# Side-chain substitutions in a minibinder against an Undibacterium BON domain-containing protein

An arginine in a loop of the target, met by glutamates from both interface helices of the binder, was the most distinctive residue of this site. The target was a BON domain-containing protein from Undibacterium, possibly represented here by a single domain, and the binder was a 74-residue miniprotein. All structures and outcomes were computational predictions, untested by experiment.

Target sequence: MDKMARLGASVKTAHLQFVLCLIAGVALPAWSGEGDELKNWFNDPFFQVSSAIAACPVPLGPYMREAEIKQEEHGRVERGTSCWMAGRCAKPNAYMYDADIGKAVRDKFAQSSAFSGTSLWVTVKRKFVWVEGCIADAKQEQALQNLVQSVPEVEHVLVNVMQGSSKKPPYEVRP

Starting binder: SIVDVIKREIKDAVEFLAKLFEKYGNAEMILDIFKKEVEFILKEVGVENYSKEKKEEILKHLKEMKKELKEILK

Predicted complex (target, then binder):
């Protein structure tokens, strides 16, 4: 009995030490790859409104490399400035409307049954709205344009969709 | 001045649309968007209430910016 208890404890102890080493080994050196990764650096609204076509490629959307941030920053303060300085707009630039536009677009899709069988993503940037993805029926393309254009404050709508998922997408794909 | 701010905003529209053109390569689409963007900017600031001199200054700048955009789209 004493010899078997010592053997049992030894096996369990070795197992626990092996598991801890594997856990510690999985905690690899902190990687610093985040500095050059694609990210939605400005947190522009980007969301999926339908997912019926599983093979539909995910758009790049508002994702960009870190090196692109400085160029993008400079442009973000200009659109809408004249209206604000004239005292005719409540917000100092167009990008500040994008969160409310995104919410309204999401609500419009939630209230519609016209887009069955689609996989669609929406990006809102600078009061522009992109609709990208895959549709089931060619008539859905114009219906997308009309739905999103009906949202207050939307300046321009870009619908870049394909029927099905077997063609080259008419939009840049997330790598 | 408000006119100088409007001119800067129109120039920003040209720069934004030049980047959009790199993505789509459709000059007619880009020129149509530019027209709509300018109309939006001018409506927002109430340009209809501006003096003839201010309107002429803005129009001259618009012609220069449209020419610049067309060169980019070639």

That arginine, Arg79, lay near target Glu78 and Arg126, between a helical stretch bearing Ser82 and a strand surface bearing Phe128, Trp130 and Leu158. Each candidate carried substitutions in the binder and was compared with the working design, the best obtained up to that point.

## Helix 2 opposite Glu155 and Arg79

The first candidate was E39K+F40M. Binder Glu39 had no persistent contact with the target, while Phe40 rested against target Glu155. Predicted affinity decreased. The binder adopted another pose, with Met40 against target Gln71 and Glu72 and Lys39 still unengaged. Either the charge reversal or the loss of the ring could have prompted the shift.

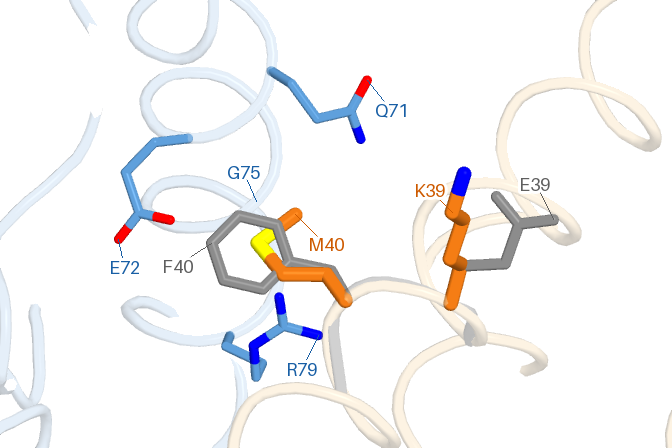
E39K+F40M in the candidate's pose near target Gln71, Glu72 and Arg79, with old side chains gray, new ones orange and target residues blue. Each close-up shows one of several predicted models, with close polar atoms joined by dashes; the description keeps to bonds found in a majority of the models.

E37M replaced a binder glutamate that formed salt bridges with target Arg79 and Arg126, while also lying near the like-charged Glu155. It was predicted to be strongly deleterious, and no reliable binding mode emerged. Pairing with the arginines apparently mattered more than any repulsion that a neutral methionine would relieve.

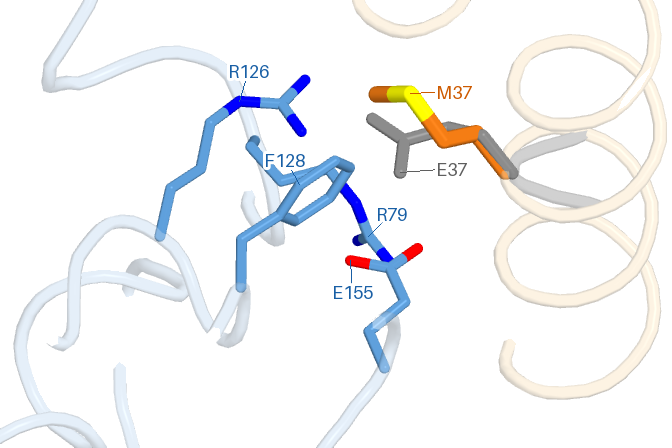
E37M superposed on the working design's pose, with target Arg79, Arg126 and Glu155.

## Acidic residues of helix 1

Binder Glu9, altered in E9Y, lay against target Arg79 and Gly80, formed a salt bridge with Arg79, and hydrogen-bonded to Ser82 and to the backbone of Gly80 and Ser82. Predicted affinity fell sharply, leaving the binder's placement uncertain. A compact, charged carboxylate can accept hydrogen bonds from several directions, which a bulky, neutral phenol probably could not reproduce.

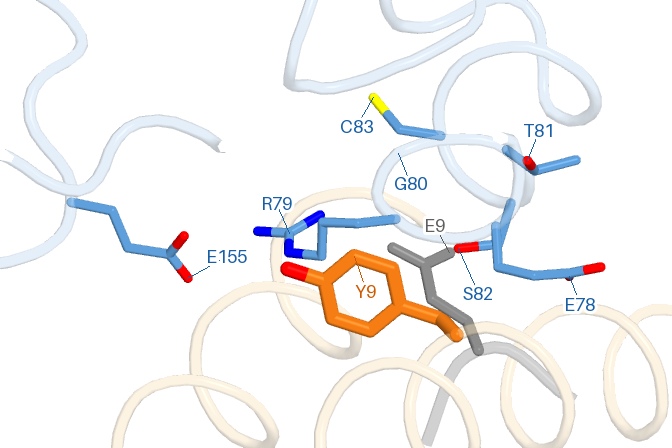
E9Y overlaid on the working design's pose, beside target Arg79, Gly80 and Ser82.

E9A+F40Y changed the same glutamate together with binder Phe40, the neighbor of target Glu155. This pair was also predicted to be highly deleterious and gave no dependable pose. Alanine could make none of the polar side-chain interactions of Glu9, a plausible cause, although the tyrosine may have contributed.

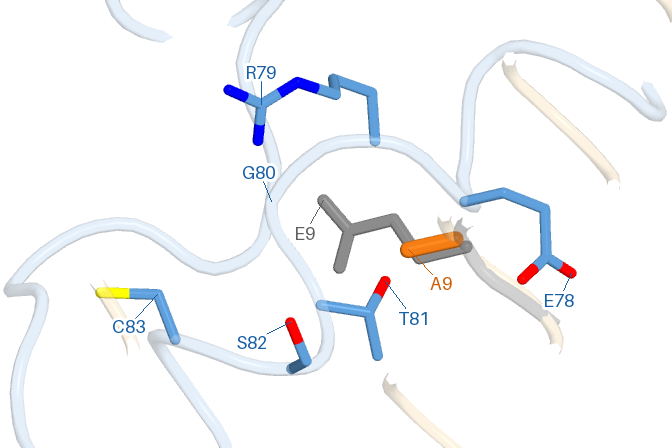
E9A from E9A+F40Y, placed on the working design's pose near target Arg79, Gly80 and Ser82.

In D12T, the substituted binder aspartate had contacted target Glu78 and formed a salt bridge with Arg126. A large decrease in predicted affinity followed, and the complex could not be modelled with confidence. Threonine is similar in size but uncharged, suggesting that Arg126 needed an acidic partner here, although its β-branching may also have disfavored the helix.

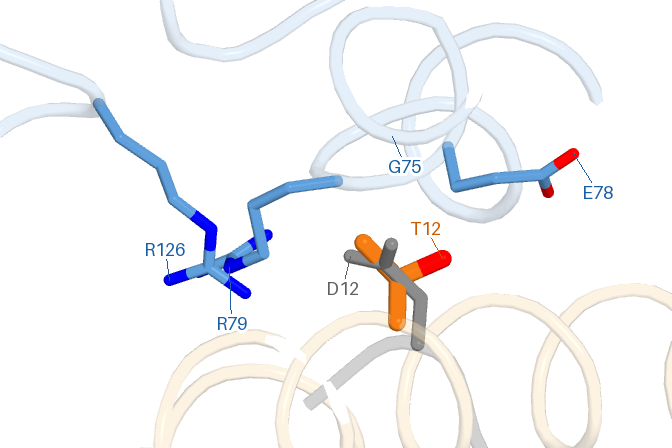
D12T superposed on the working design's pose, with target Glu78, Arg79 and Arg126.

## Nonpolar contacts and the rim of the site

I33M+V45E altered binder Ile33, which lay on target Phe128 and His156, and Val45, which touched target Ser82. The candidate was predicted to be strongly deleterious, with no well-defined pose. A more flexible chain at 33 or a charge in place of the small nonpolar residue at 45 could each have disturbed packing.

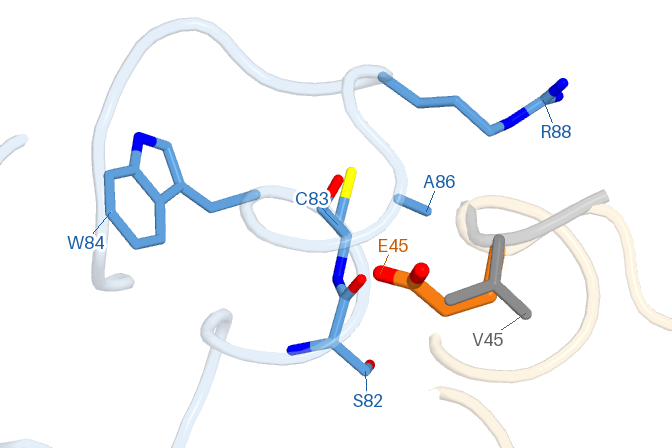
V45E from I33M+V45E, overlaid on the working design's pose near target Ser82, Cys83 and Arg88.

Next came K36R+K43E. Binder Lys36 leaned on target His156, and Lys43 only grazed target Arg88. Predicted affinity dropped steeply, and the binder had no reliable position. These modest contacts offered little explanation, since one substitution preserved the charge and the other might have been expected to suit an arginine.

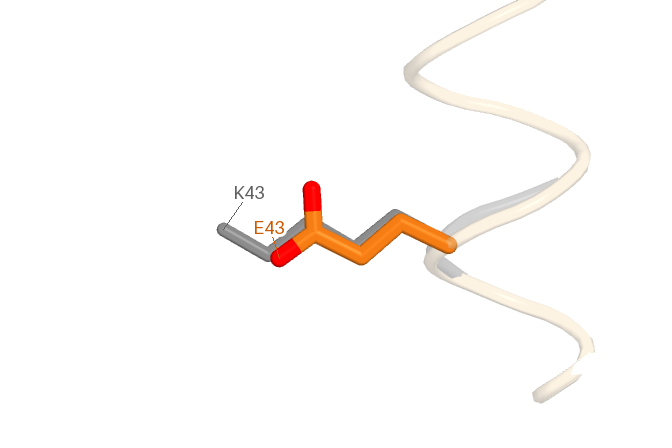
K43E from K36R+K43E, placed on the working design's pose, with no target residue close enough to be drawn.

F16M+L20F moved an aromatic ring one turn along helix 1. Binder Phe16 had covered target Arg126 and Phe128, and Leu20 had met Leu158. The exchange was predicted to be highly deleterious.

Met16 retained the former partners, while Phe20 lay on target Phe128 and Trp130. Binder Ile2 gained target Met85 and Glu9 gained a hydrogen bond to the Thr81 backbone, but Glu9 lost its packing and salt bridge with Arg79, and Asp12 lost contact with Glu78. The repacking may have displaced the helix enough to disrupt its charge pairing.

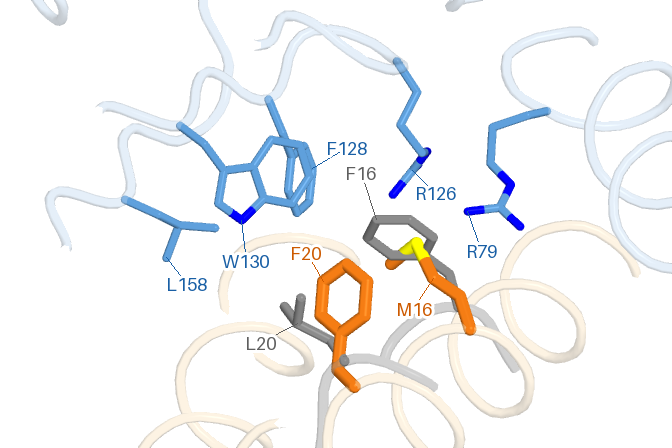
F16M+L20F with target Arg126, Phe128, Trp130 and Leu158.

G46S added a side chain to a binder loop glycine that had marginal contact with target Arg88. Predicted affinity decreased greatly, and no trustworthy pose was obtained. The contact alone did not account for this; the loop may have required a backbone conformation most accessible to glycine.

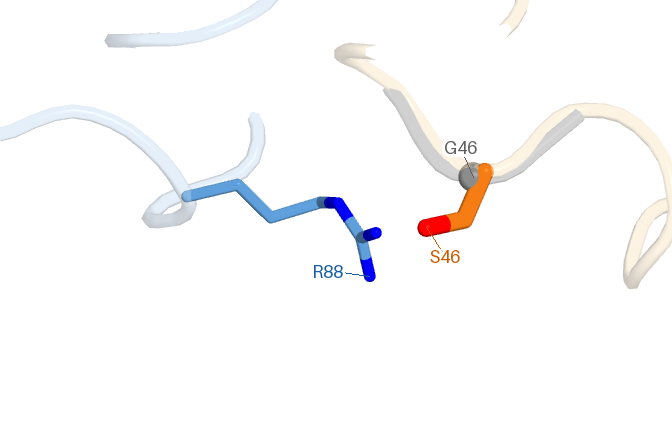
G46S superposed on the working design's pose, beside target Arg88.

## The Arg79 loop and outlying binder positions

E9K reversed the charge of the binder residue that engaged target Arg79, Gly80 and Ser82. It was predicted to be severely deleterious, and the binding mode became indeterminate. Lysine would likely repel Arg79 and could not accept hydrogen bonds from the target backbone. As with tyrosine and alanine, the carboxylate was gone.

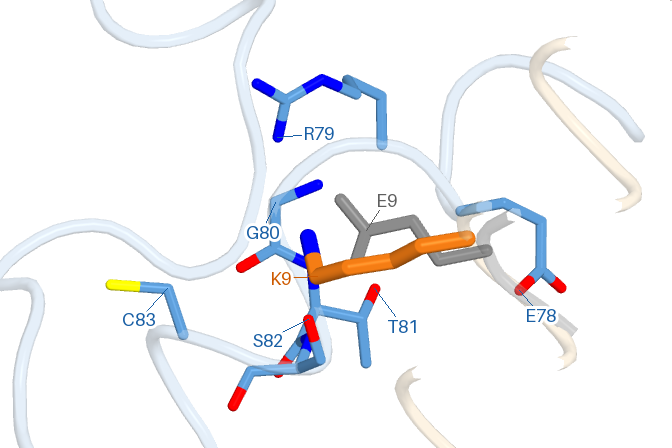
E9K overlaid on the working design's pose, with target Arg79, Gly80 and Ser82.

I6S+F40M combined a change at binder Ile6, which brushed target Ser82, with one at Phe40, against target Glu155. Predicted affinity decreased. The pose shifted, placing Met40 on target Gln71, Glu72 and Arg79 and leaving Ser6 without a lasting contact. This resembled E39K+F40M, but neither pair separated the methionine's effect from that of its partner.

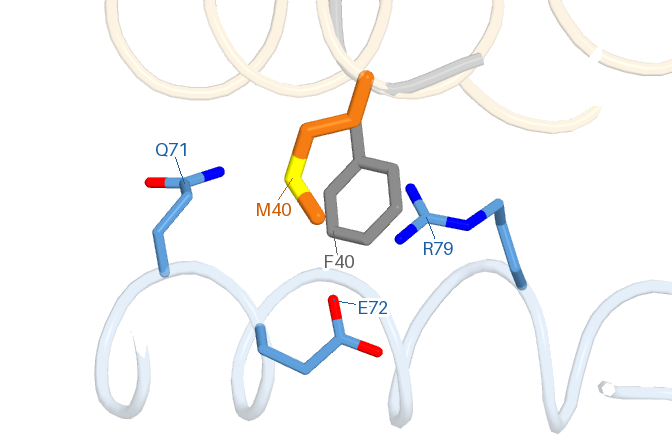
F40M from I6S+F40M, shown in the candidate's pose with target Gln71, Glu72 and Arg79.

Binder Lys23, replaced in K23L, made only a glancing contact with target Glu172. The substitution was predicted to be strongly deleterious. The binder settled in a different pose, in which Leu23 had no consistent partner. A weak electrostatic attraction may have been lost, but so light a contact poorly explained the size of the effect.

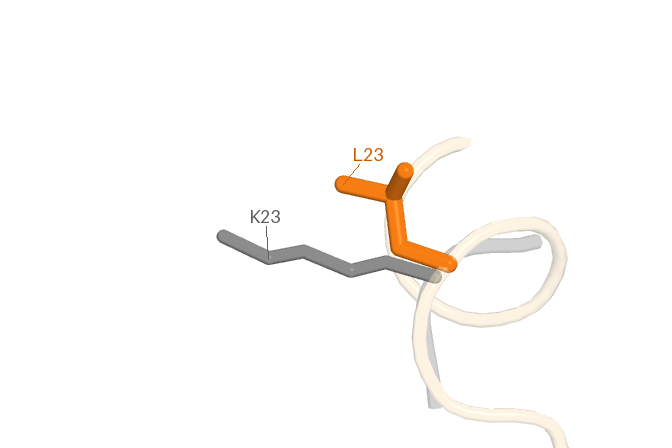
K23L in the candidate's pose, with no target residue near enough to be drawn.

E15L+Y50F involved binder Glu15 in helix 1 and Tyr50 in a loop, neither in sustained contact with the target. The pair was predicted to be beneficial and became the working design. The new side chains also stayed off the interface, but binder Ile2 gained contact with target Met85, and Glu9 with Glu78. The benefit was presumably indirect, perhaps through the binder's own packing, and could not be assigned to either substitution.

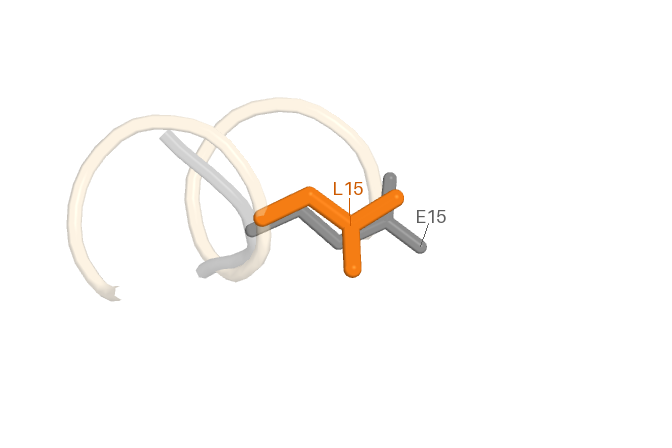
E15L from E15L+Y50F, with no target residue within drawing range.

## The arginine site and the strand surface

E9F+E44D was made on this new background. Binder Glu9 held its network along target Glu78 to Ser82. Glu44 formed a salt bridge with target Arg79, touched Cys83, made a backbone hydrogen bond to Arg88 and lay near the like-charged Glu155. Predicted affinity fell sharply, with no credible pose. Removing the Glu9 carboxylate was a likely cause given the earlier candidates, so the effect of the shorter acid at 44 remained unresolved.

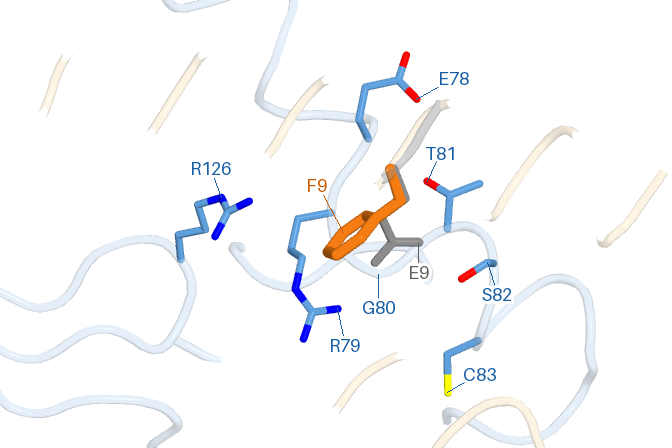
E9F from E9F+E44D, superposed on the working design's pose near target Arg79, Gly80 and Ser82.

In L20E+I33F, binder Leu20 had been lying on target Trp130 and Leu158, and Ile33 on Phe128 and His156. The combination was predicted to be highly deleterious.

Glu20 only skimmed target Lys125 and Trp130, and Phe33 contacted His156 and Leu158 but not Phe128. Binder Leu17 now reached Phe128, and Glu9 added packing on Ser82 and a hydrogen bond to the Thr81 backbone. These gains may have been outweighed by placing a charge at a nonpolar patch, although the larger ring could also have been responsible.

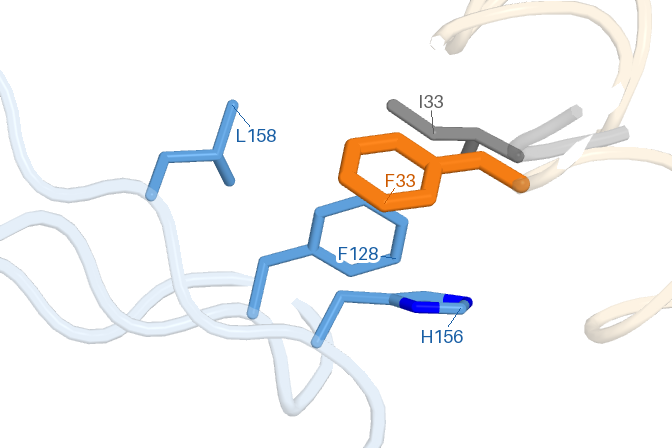
I33F from L20E+I33F, with target Phe128, His156 and Leu158.

E44L, on its own, altered the binder glutamate that paired with target Arg79 and adjoined Cys83 and Arg88. There was a large decrease in predicted affinity, and the pose could not be established. Leucine might have preserved some packing but not the salt bridge, implying that Arg79 benefited from this acid even with Glu9 and Glu37 present.

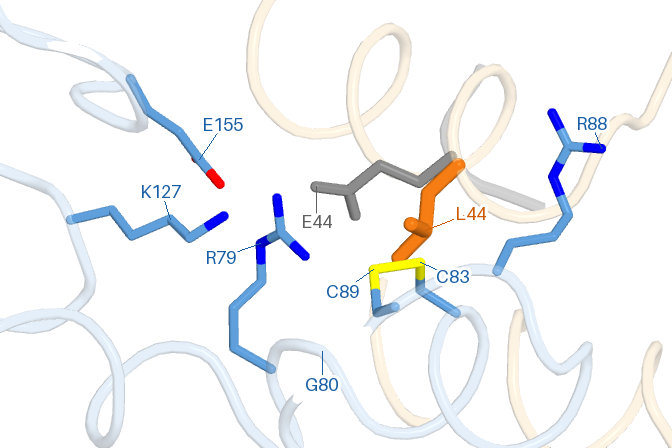
E44L overlaid on the working design's pose, with target Arg79, Cys83, Arg88 and Glu155.

F40M was then examined alone, replacing the binder ring that rested on target Glu155. Predicted affinity increased greatly, and the substitution joined E15L+Y50F in the working design.

Met40 kept the contact with Glu155, and binder Glu37 now also packed on that residue. Binder Glu44 was no longer close to Glu155, while Ile41 lost contact with target Arg79. The flexible methionine may have let the neighboring acids settle with less repulsion at Glu44. The earlier decreases with F40M could therefore have reflected its partner substitutions or the absence of E15L+Y50F.

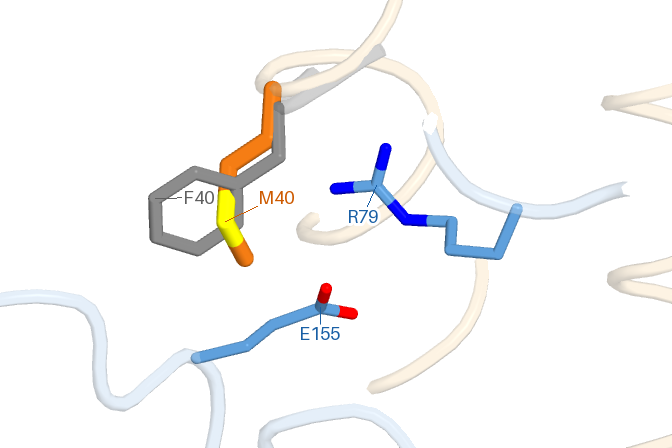
F40M with target Arg79 and Glu155.

E37F replaced the binder glutamate that now lay against target Arg79 and Glu155 and still formed salt bridges with Arg79 and Arg126. It was predicted to be strongly deleterious, and no convincing pose was found. As with methionine at this position, a nonpolar side chain apparently could not compensate for the lost charge.

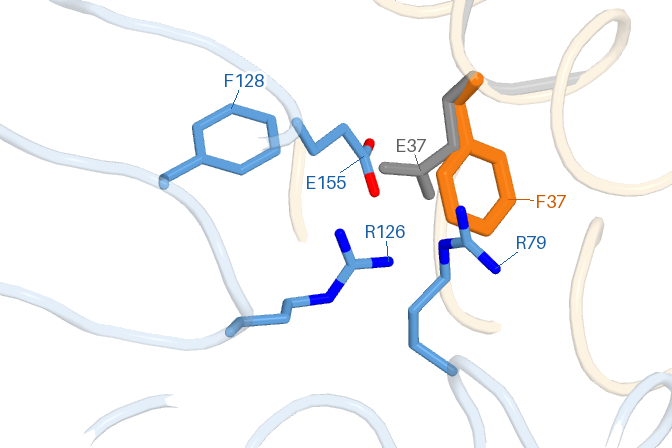
E37F superposed on the working design's pose, with target Arg79, Arg126 and Glu155.

## The assembled interface

The best design overall carried E15L+F40M+Y50F. Its interface was modelled with confidence, and its predicted affinity was far higher than that of the starting binder.

Final binder: SIVDVIKREIKDAVLFLAKLFEKYGNAEMILDIFKKEVEMILKEVGVENFSKEKKEEILKHLKEMKKELKEILK

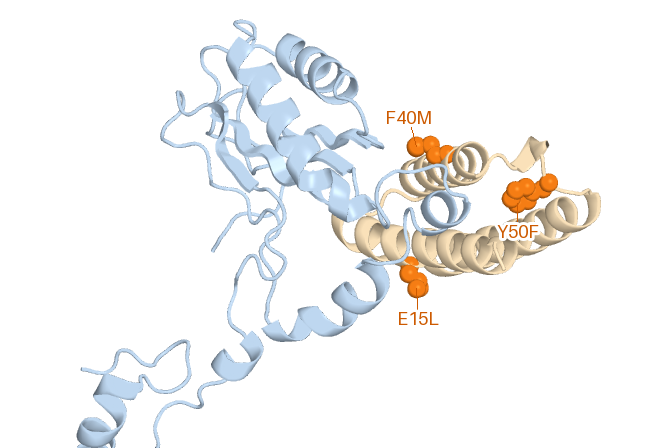
The final complex, with the target pale blue, the binder pale orange and the side chains differing from the start as orange spheres.

The predictions favored, above all, acidic side chains facing the target's arginines: binder Glu9, Glu37 and Glu44 around Arg79, and Asp12 and Glu37 at Arg126. Glu9 also accepted hydrogen bonds at target Gly80 and Ser82. A neutral replacement at any of these positions, or a positive one at 9, sharply lowered predicted affinity.

Around this charged center, the favored design placed binder Phe16, Leu20 and Ile33 on the strand surface at target Phe128, His156 and Leu158, and Ile2, Val5 and Val45 near Ser82. Support for these nonpolar residues was less direct, as they were changed only in pairs or not at all. Binder Tyr24 hydrogen-bonded to target Trp130 and Asn160, and Arg8 and Lys19 paired with Glu78 and Glu72, but none was varied.

Beside target Glu155, the predictions preferred methionine to phenylalanine at binder position 40, at least with Leu15 and Phe50 present. They argued for retaining binder Lys23 and Gly46 despite their sparse contacts, and against any repacking that gave up salt bridges to the target's Arg79 or Arg126.